A phenylalanine in a loop, close to strands studded with lysine and arginine, gives this binding site its character: a greasy aromatic patch beside positive charge. The target is a CYTH domain-containing protein from an unclassified member of the Elusimicrobiota. CYTH domains are generally known for handling phosphate-rich molecules with a basic pocket.

Target sequence: MNNFISNDVSLDVLDTESVLEVTSKNVLGFKKRFKFFNAHFEYKNFLGRKRKVYYSLIEKIYYDKNKIKIKLYGKMFAITLCGVENSGENYEKLKKLTGF

The binder is a small helical protein of 85 residues, and it starts from this sequence.

Starting binder: NRHLRRLERSLRRLERIVRNDPRKMRRVRRIMRLARRGQFAEAAFLIIGLTASIVADTGNEAYDDYGDDAVNILNDALEELLAAQ

A model of the two together, with the target as the first chain:
């Protein structure tokens, strides 16, 4: 019988540091910072409330008119990241991170 | 005019968010009328004002869920107006 060593030395480092950060800025001047982790992303809405979105809730991620769009299951509107610097490059990084 | 069609599509999407707010519905319709008349600067001004009103309306439950969507739609509309000028 194989013995498993189940005592992986887990770092006390929580999954609290983002893997990718993207800043969105629209023509109205509003900025949003999106932080992407291994299994979810976070941002503050325009009311300043933190939102957390797990990748399992994502229906698709697409690129339209230089905007990165994240469509969630059951939602009428895609989450939209406009005015992103190097938006095409960041879109590809995002797809690689999320598996889409 | 493709920009006008895109603007109208955006404003119809916004109507779905503000459908239960008669004051904001009237403002959306006014923006649409101004744009159809070619009064793009006035329409843009109203878009900016409506955005500010939505952001300031922290007590409206519809904007707890859809406030970001409303602002993104208004940003799309403003982009189309700027492109149409």
């Amino acid at each position: 019988m194989n013995n498993f060593i189940s005592n992986d030395v887990s770092l006390d480092v929580l999954d609290t540091e983002s893997v990718l950060e993207v800043t969105s800025k629209n023509v109205l001047g509003f900025k949003k910072r999106f932080k992407f982790f291994n299994a979810h992303f976070e941002y503050k809405n325009f009311l300043g409330r933190k939102r957390k979105v797990y990748y399992s809730l994502i229906e698709k991620i697409y690129y339209d008119k230089n905007k990165i769009k994240i469509k969630l299951y059951g939602k009428m509107f895609a989450i939209t990241l406009c005015g992103v610097e190097n938006s095409g490059e960041n879109y590809e990084k995002l797809k690689k991170l999320t598996g889409f | 005019n493709r920009h006008l069609r895109r603007l109208e599509r955006s404003l119809r999407r916004l109507e779905r968010i503000v459908r239960n707010d008669p004051r904001k519905m009237r403002r959306v319709r006014r923006i649409m009328r101004l744009a159809r008349r070619g009064q793009f600067a006035e329409a843009a001004f109203l878009i900016i004002g409506l955005t500010a009103s939505i952001v300031a309306d922290t007590g409206n439950e519809a904007y707890d869920d859809y406030g970001d969507d409303a602002v993104n739609i208004l940003n799309d509309a403003l982009e189309e107006l700027l492109a149409a000028q």

The loop phenylalanine is target Phe77. Around it lie target Phe30, Lys32, Asn45, Phe46, Arg49, Arg51 and Lys67, with Val27 and Leu28 at the far edge. The starting binder meets this surface mostly with its helix 4, helped by helices 1 and 3.

Structures and verdicts alike are computed, not measured, so whether any of these designs really binds is unknown. Each variant below is built on the template, the best-ranked design so far. Try to guess each outcome before reading on.

### Variant 1: positions 17, 68 and 73

What happens when the binder takes Ile17 to Leu in helix 1, and Asp68 to Glu and Ile73 to Val in helix 4?

The variant ranks worse, and the template stays. Leu17 and Val73 still touch target Phe77, as the isoleucines did. Asp68 pairs with target Lys32, lies against Asn45 and Phe46, and its side chain hydrogen-bonds to the backbone of Phe46. Glu68 keeps Lys32 and adds Arg51 and Tyr43, but loses that backbone bond. The longer acid may simply fit less well here, though the three changes come together.

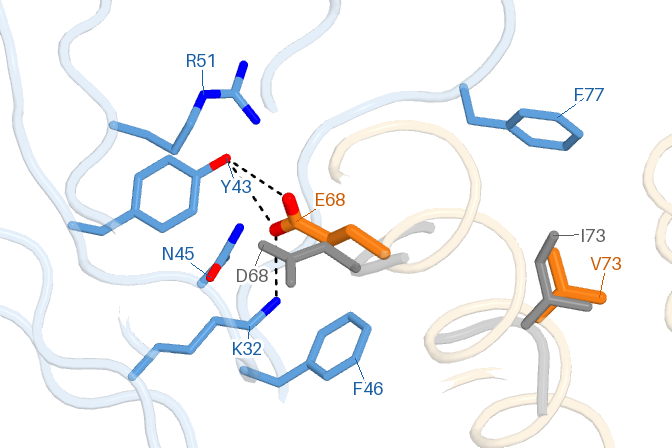
Close-up of Asp68 to Glu and Ile73 to Val, with the old side chains gray, the new ones orange and target residues including Lys32, Phe46, Arg51 and Phe77 blue. Each close-up shows one of several predicted models, with close polar atoms joined by dashes; only those that persist from model to model count as bonds in the text.

### Variant 2: positions 13, 48 and 75

Does the binder gain or lose from Arg13 to Ser in helix 1, Ile48 to Val in helix 3 and Asn75 to Tyr in helix 4?

Predicted affinity decreases sharply; the template is kept. Asn75 had rested on target Asn26 and Leu28, with its side chain hydrogen-bonded to the backbone of Val27. Arg13 had covered Phe77, while Ile48 only grazed Leu28. The model cannot place the variant reliably, so its new contacts are unreadable. Tyrosine's bulk where small, polar Asn75 sat is one possible cause.

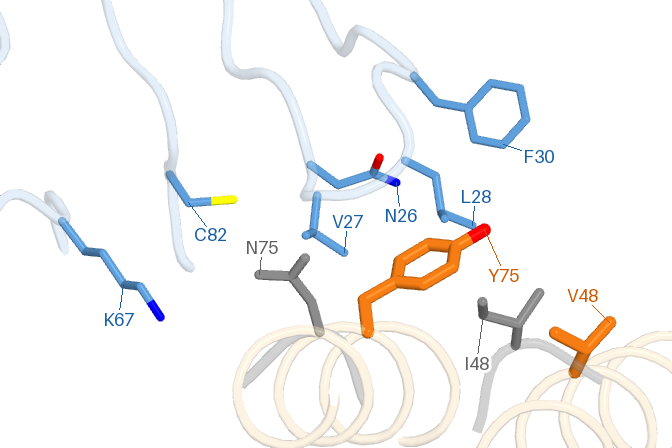
Close-up of Asn75 to Tyr and Ile48 to Val near target Asn26, Val27, Leu28 and Phe30.

### Variant 3: positions 66, 69 and 80

Three changes fall in helix 4: Tyr66 to His, Asp69 to Asn and Glu80 to Asp. How does the binder fare?

It ranks far worse, so the template carries on. Tyr66 and Asp69 both lie against target Phe77, and Glu80 comes only faintly near Lys65. With no trustworthy placement for the variant, the contacts don't say which change does the harm.

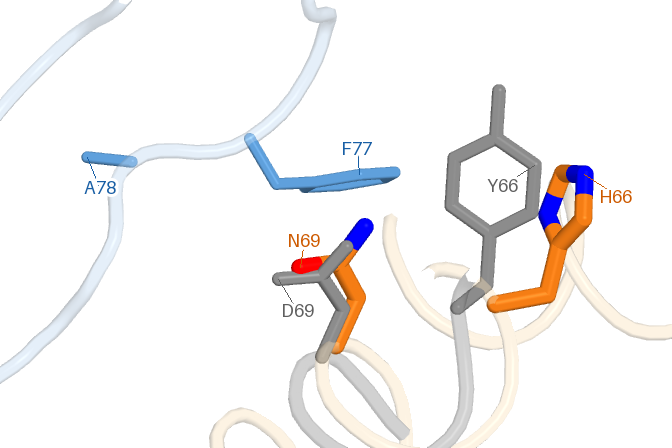
Close-up of Asp69 to Asn and Tyr66 to His near target Phe77 and Ala78.

### Variant 4: positions 67, 68 and 79

Suppose helix 4 takes Gly67 to Ala, Asp68 to Ser and Glu79 to Trp. Tighter or weaker?

The variant is predicted to bind much more weakly, and the template is unchanged. Asp68 and Glu79 form salt bridges with target Lys32 and Lys67, and Glu79 also covers Val27; Gly67 hardly meets Phe46. The new placement is too uncertain to interpret. Still, neither serine nor tryptophan carries the negative charge those lysines were paired with, a plausible part of the loss.

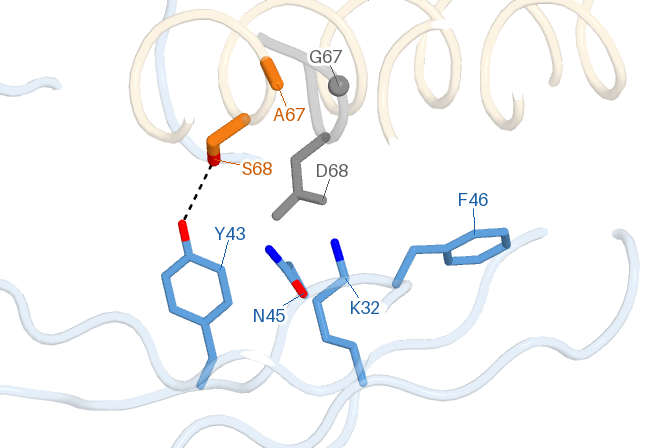
Close-up of Asp68 to Ser and Gly67 to Ala near target Lys32, Tyr43, Asn45 and Phe46.

### Variant 5: position 64

Only one change this time, at the start of helix 4's contact surface: Asp64 to Glu. Does one extra carbon matter?

Predicted affinity stays about the same, and the template is retained. Asp64 has a salt bridge with target Arg49 and a hydrogen bond from its own backbone to Arg51. Glu64 keeps the salt bridge but not the backbone bond. Presumably the preserved negative charge is what counts most.

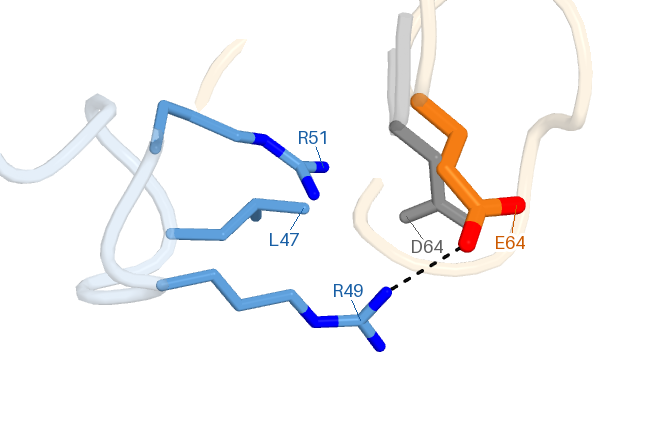
Close-up of Asp64 to Glu near target Leu47, Arg49 and Arg51.

### Variant 6: positions 6, 16, 48 and 73

Now the binder takes Arg6 to Trp and Arg16 to Met in helix 1, Ile48 to Val in helix 3 and Ile73 to Thr in helix 4. What follows?

It ranks far worse; the template holds. Arg6 had sat near target Lys65, like charge facing like charge, so losing it might have looked helpful. Arg16 had covered Met76, Ile73 had covered Phe77, and Ile48 had little contact. The model offers no dependable pose, so the four changes cannot be told apart.

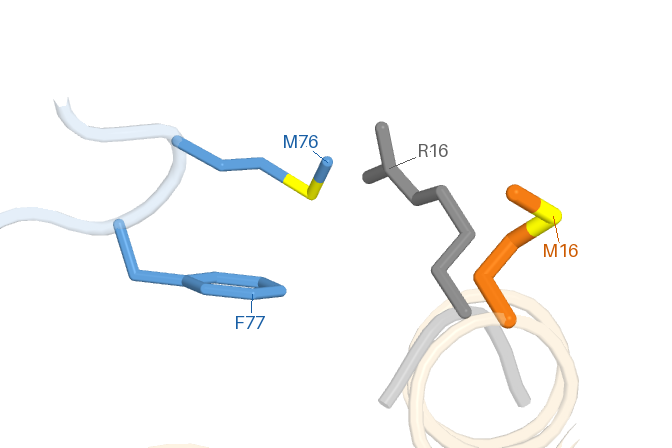
Close-up of Arg16 to Met near target Met76 and Phe77.

### Variant 7: positions 16, 64 and 66

What do Arg16 to Tyr in helix 1, and Asp64 to Tyr and Tyr66 to Gln in helix 4, do together?

The variant is predicted to bind more weakly, leaving the template in place. Tyr16 still covers target Met76. Tyr64 lies against Arg49 and Arg51 but can no longer form the salt bridge Asp64 made. Gln66 has no steady contact where Tyr66 met Phe77, and the binder's Val55 loses Phe30. Giving up a negative charge beside two arginines probably contributes.

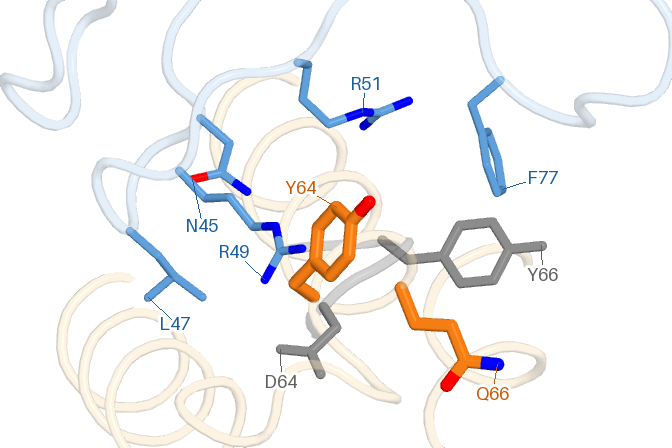
Close-up of Asp64 to Tyr and Tyr66 to Gln near target Asn45, Leu47, Arg49, Arg51 and Phe77.

### Variant 8: positions 10, 48, 64 and 71

Glu64 returns, now in company: Ser10 to Asp in helix 1, Ile48 to Lys in helix 3, and Asp64 to Glu and Val71 to Ile in helix 4. Does the company matter?

Predicted affinity increases, and this variant becomes the template. Yet the contacts barely move. Position 10 touches nothing steadily, Lys48 only brushes target Leu28, and Glu64 keeps Arg49. Ile71 covers Phe30 and Phe46 just as Val71 did, while the binder's Tyr63 newly reaches Phe46. Glu64 alone made no clear difference, so the gain likely needs the other changes, but which ones is unresolved.

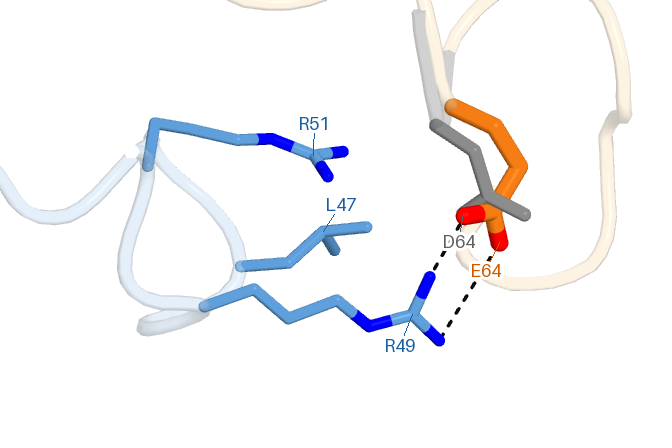
Close-up of Asp64 to Glu near target Leu47, Arg49 and Arg51.

### Variant 9: positions 71, 72 and 80

From the new template, helix 4 takes Ile71 to Val, Asn72 to Val and Glu80 to Ala. Which way does the ranking go?

It ranks far worse, and the template remains. Ile71 covers target Phe30 and Phe46, Asn72 scarcely meets Thr80, and Glu80 now has a salt bridge with Lys65. Alanine cannot make that charge pair, which may hurt. Val71 was present in the starting binder, so it seems unlikely to explain so large a drop by itself. The variant's own pose is uncertain.

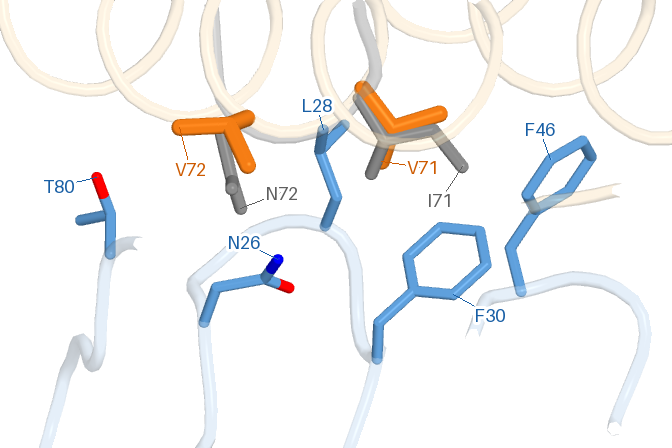
Close-up of Ile71 to Val and Asn72 to Val, with the variant laid onto the earlier design's pose, near target Asn26, Leu28, Phe30, Phe46 and Thr80.

### Variant 10: positions 71, 74, 75 and 80

Can helix 4 absorb Ile71 to Trp, Leu74 to Gly, Asn75 to Arg and Glu80 to Asp at once?

Predicted affinity drops steeply; the template stands. Ile71 fills its place against target Phe30 and Phe46, and the Asn75 side chain hydrogen-bonds to the backbone of Val27 and Leu28. Leu74 adds little contact, and Glu80 pairs with Lys65. No firm pose emerges for the variant. Two much larger side chains at 71 and 75 may crowd the interface.

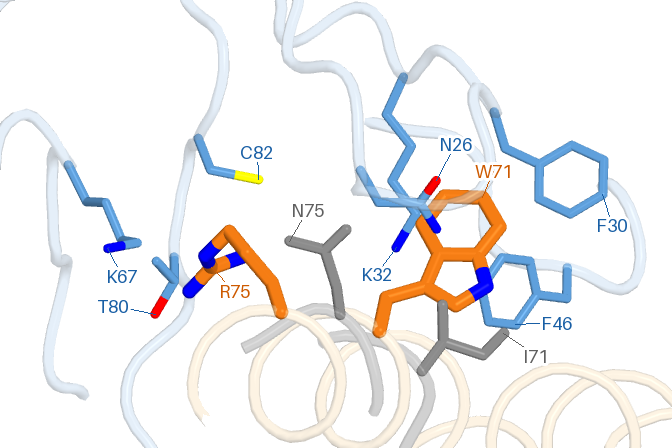
Close-up of Asn75 to Arg and Ile71 to Trp near target Asn26, Phe30, Phe46 and Lys67.

### Variant 11: positions 48, 67 and 68

How does the binder respond to Lys48 to His in helix 3, with Gly67 to Ala and Asp68 to His in helix 4?

It is predicted to bind far more weakly, so the template is kept. Lys48 and Gly67 have only slight contact with the target, whereas Asp68 pairs with Lys32 and bonds to the backbone of Phe46. The modelled placement is unreliable, but losing the acid opposite Lys32 is a reasonable suspect.

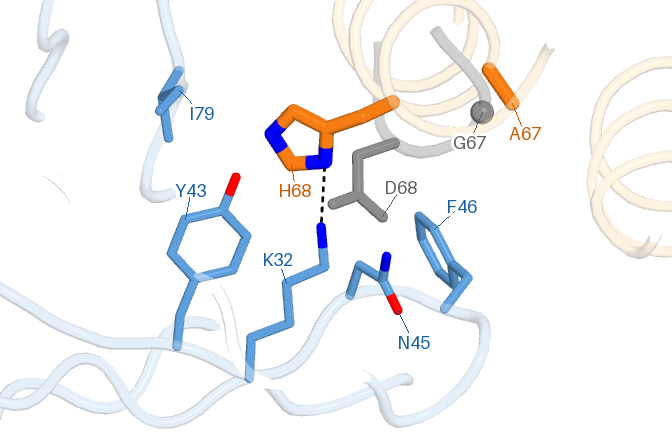
Close-up of Asp68 to His and Gly67 to Ala near target Lys32, Tyr43, Asn45 and Phe46.

### Variant 12: position 66

A single change in helix 4, Tyr66 to Leu, swaps an aromatic ring for a smaller greasy side chain. What is your guess?

The variant ranks better and becomes the template. That is surprising from the contacts, because Tyr66 lies against target Phe77 and Leu66 shows no steady contact at all. Since nothing else changes, the gain belongs to this change, but the contacts do not explain it.

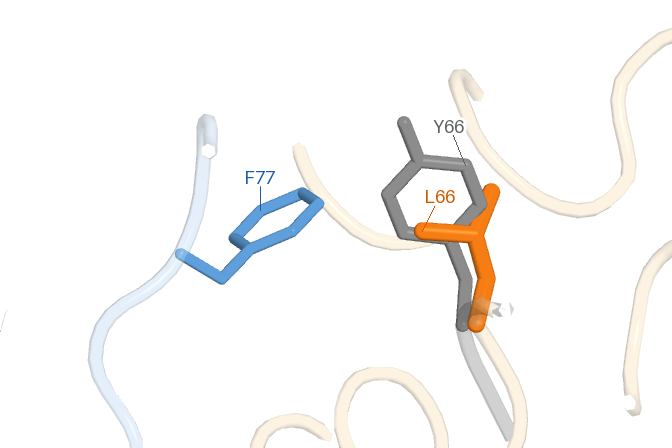
Close-up of Tyr66 to Leu near target Phe77.

### Variant 13: positions 68, 73 and 76

Helix 4 now takes Asp68 to Gln, Ile73 to Tyr and Asp76 to Lys. What does that do?

Predicted affinity decreases greatly, and the template continues. Asp68 and Asp76 have salt bridges with target Lys32 and Lys67, and Ile73 meets Phe77. The variant has no settled pose. Placing Lys76 near Lys67 would set two positive charges against each other, a likely handicap.

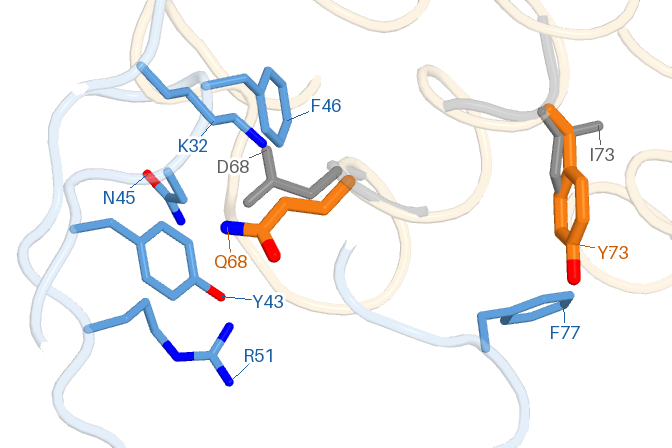
Close-up of Asp68 to Gln and Ile73 to Tyr, with the variant laid onto the earlier design's pose, near target Lys32, Asn45, Phe46 and Phe77.

### Variant 14: positions 23, 69 and 82

Asp69 to Asn comes back, this time with Arg23 to Glu in helix 2 and Leu82 to Arg at the end of helix 4. Same result as before?

No: the variant is predicted to bind more tightly and becomes the template. Asn69 still lies against target Phe77, as Asp69 did. Glu23 touches nothing, and Arg82 only brushes Val27. The larger effect is a shift of the whole pose. The binder's Ala44, Phe45 and Lys48 now cover Phe30, while Arg6, Arg13 and Arg16 leave the interface. Fuller cover of a greasy ring may explain the gain, but no one change can claim it.

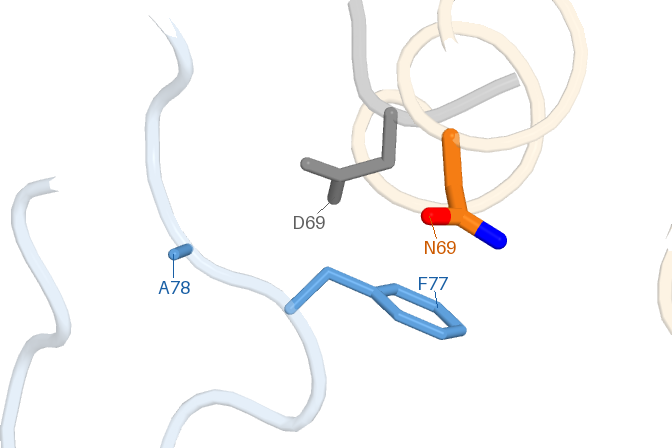
Close-up of Asp69 to Asn near target Phe77 and Ala78.

### Variant 15: position 71

With one change, Ile71 to Tyr in helix 4, can an aromatic ring do isoleucine's job?

It ranks far worse, and the template stays put. Ile71 covers target Phe30 and Phe46; Tyr71 covers Leu28 and Phe46 instead. Ala44, Phe45 and Lys48 of the binder also let go of Phe30, although Arg82 gains a side-chain hydrogen bond to the backbone of Val27. Tyrosine is probably too large for this spot. Here the change stands alone, so the loss is its own.

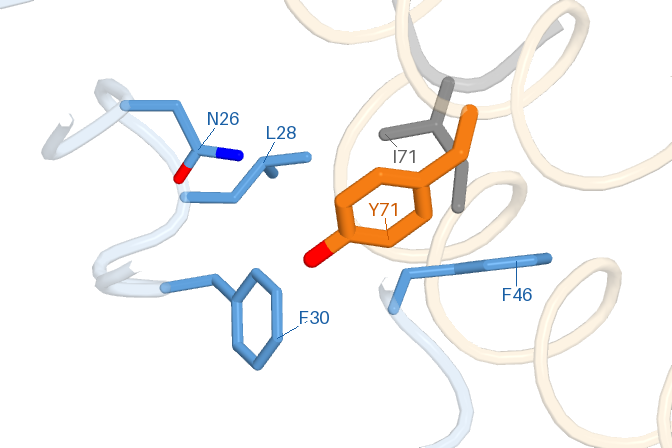
Close-up of Ile71 to Tyr near target Asn26, Leu28, Phe30 and Phe46.

### Variant 16: positions 41, 51, 72 and 75

What if Ala41 to Met and Thr51 to Ala in helix 3 join Asn72 to Met and Asn75 to Tyr in helix 4?

Predicted affinity falls a long way, and the template is retained. Thr51 covers target Phe46, and Asn75 holds Asn26, Leu28 and the backbone of Val27. Ala41 and Asn72 are peripheral. The model gives no clear placement for the variant. As with the earlier Tyr75, excess size is a fair suspicion, but again it has company.

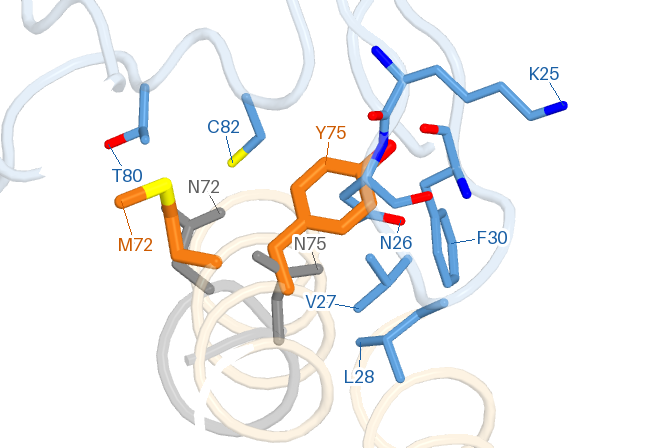
Close-up of Asn75 to Tyr and Asn72 to Met, with the variant laid onto the earlier design's pose, near target Asn26, Val27, Leu28 and Thr80.

### Variant 17: positions 10, 48, 68 and 78

Consider Asp10 to Ala in helix 1, Lys48 to Val in helix 3, and Asp68 to Trp and Leu78 to Val in helix 4. More greasy surface, but is it better?

The variant ranks far worse; the template holds its place. Val48 still covers target Phe30 and Phe46, and Trp68 lies over Phe30, Lys32 and Phe46. But the Asp68 salt bridge with Lys32 is gone, Glu64 loses its pairing with Arg49, and Val78 no longer reaches Leu28. Asp10 had only a faint contact to lose. Extra packing apparently does not repay the lost charge pairs.

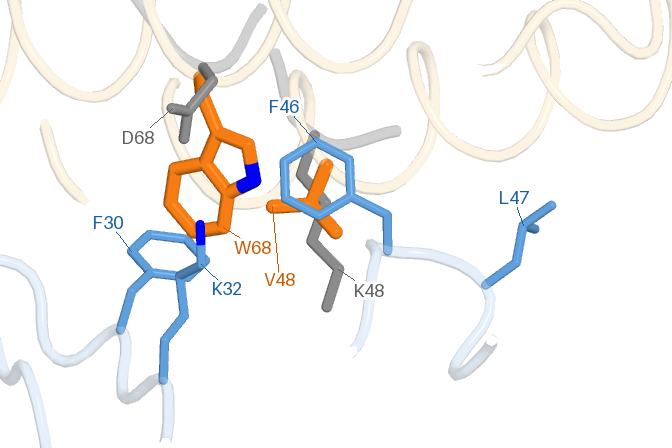
Close-up of Asp68 to Trp and Lys48 to Val near target Phe30, Lys32, Phe46 and Leu47.

### Variant 18: positions 55, 67, 71 and 79

Last question: what do Val55 to Pro in helix 3, and Gly67 to Leu, Ile71 to Asp and Glu79 to Asn in helix 4, do to the binder?

It is predicted to bind much more weakly, so the template is unchanged. Asp71 hydrogen-bonds to target Asn26 and keeps Phe46, but loses Phe30. Asn79 gives up the salt bridge with Lys67 and nearly all contact with Val27. Val55 and Gly67 had little contact to begin with. A charged side chain facing two phenylalanines is a poor match, and probably part of the problem.

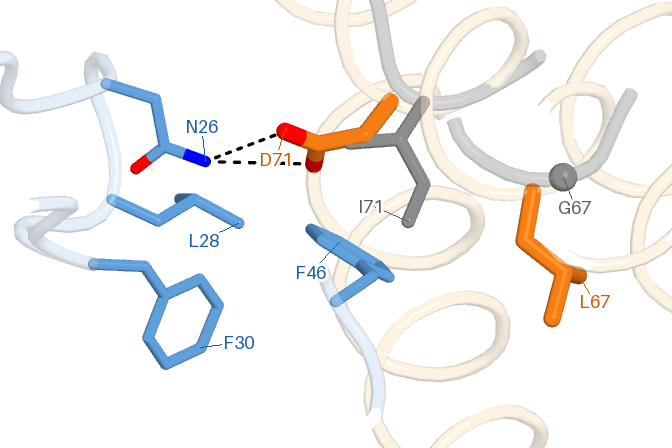
Close-up of Ile71 to Asp and Gly67 to Leu near target Asn26, Leu28, Phe30 and Phe46.

### The design that remains

The best-ranked design overall is the template set by variant 14. It is predicted to bind far more tightly than the starting binder, from which it differs at positions 10, 23, 48, 64, 66, 69, 71 and 82.

Final binder: NRHLRRLERDLRRLERIVRNDPEKMRRVRRIMRLARRGQFAEAAFLIKGLTASIVADTGNEAYEDLGDNAINILNDALEELRAAQ

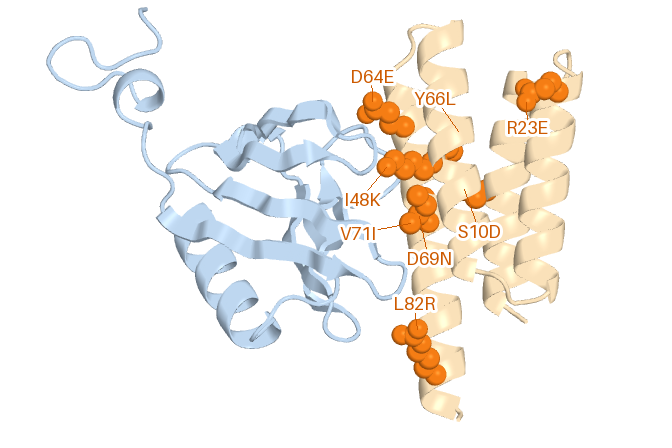
The whole final complex, with the target pale blue, the binder pale orange and the side chains that differ from the start shown as orange spheres.

### What this target wants

The predictions favor a helix that pairs acids with the target's basic residues and sets compact greasy side chains against its phenylalanines.

Position 71 has the clearest lesson: isoleucine suits target Phe30 and Phe46, and tyrosine alone costs a great deal. Tryptophan and aspartate also appear only in losing sets. At 66, leucine alone improves on tyrosine, for reasons the contacts leave open.

For charge, keep an acid at 64 facing Arg49 and Arg51; aspartate and glutamate are about equal there. Keep aspartate at 68 for Lys32: glutamate, serine, histidine, glutamine and tryptophan all sit in losing variants, though never alone. Asp76 and Glu79 both pair with Lys67, and replacing either coincides with large predicted losses, again in mixed sets.

At 75, a small polar asparagine reaches the backbone of Val27, and the bulkier tyrosine and arginine do badly in company. At 69, asparagine is compatible with a strong ranking. In helix 3, Lys48 belongs to the best design, but its own share is unproven.

What to avoid, then, is bulk at 71 and probably at 75, and the loss of acids opposite the target's lysines and arginines. Greasy contact gained at the expense of those charge pairs looks like a poor trade.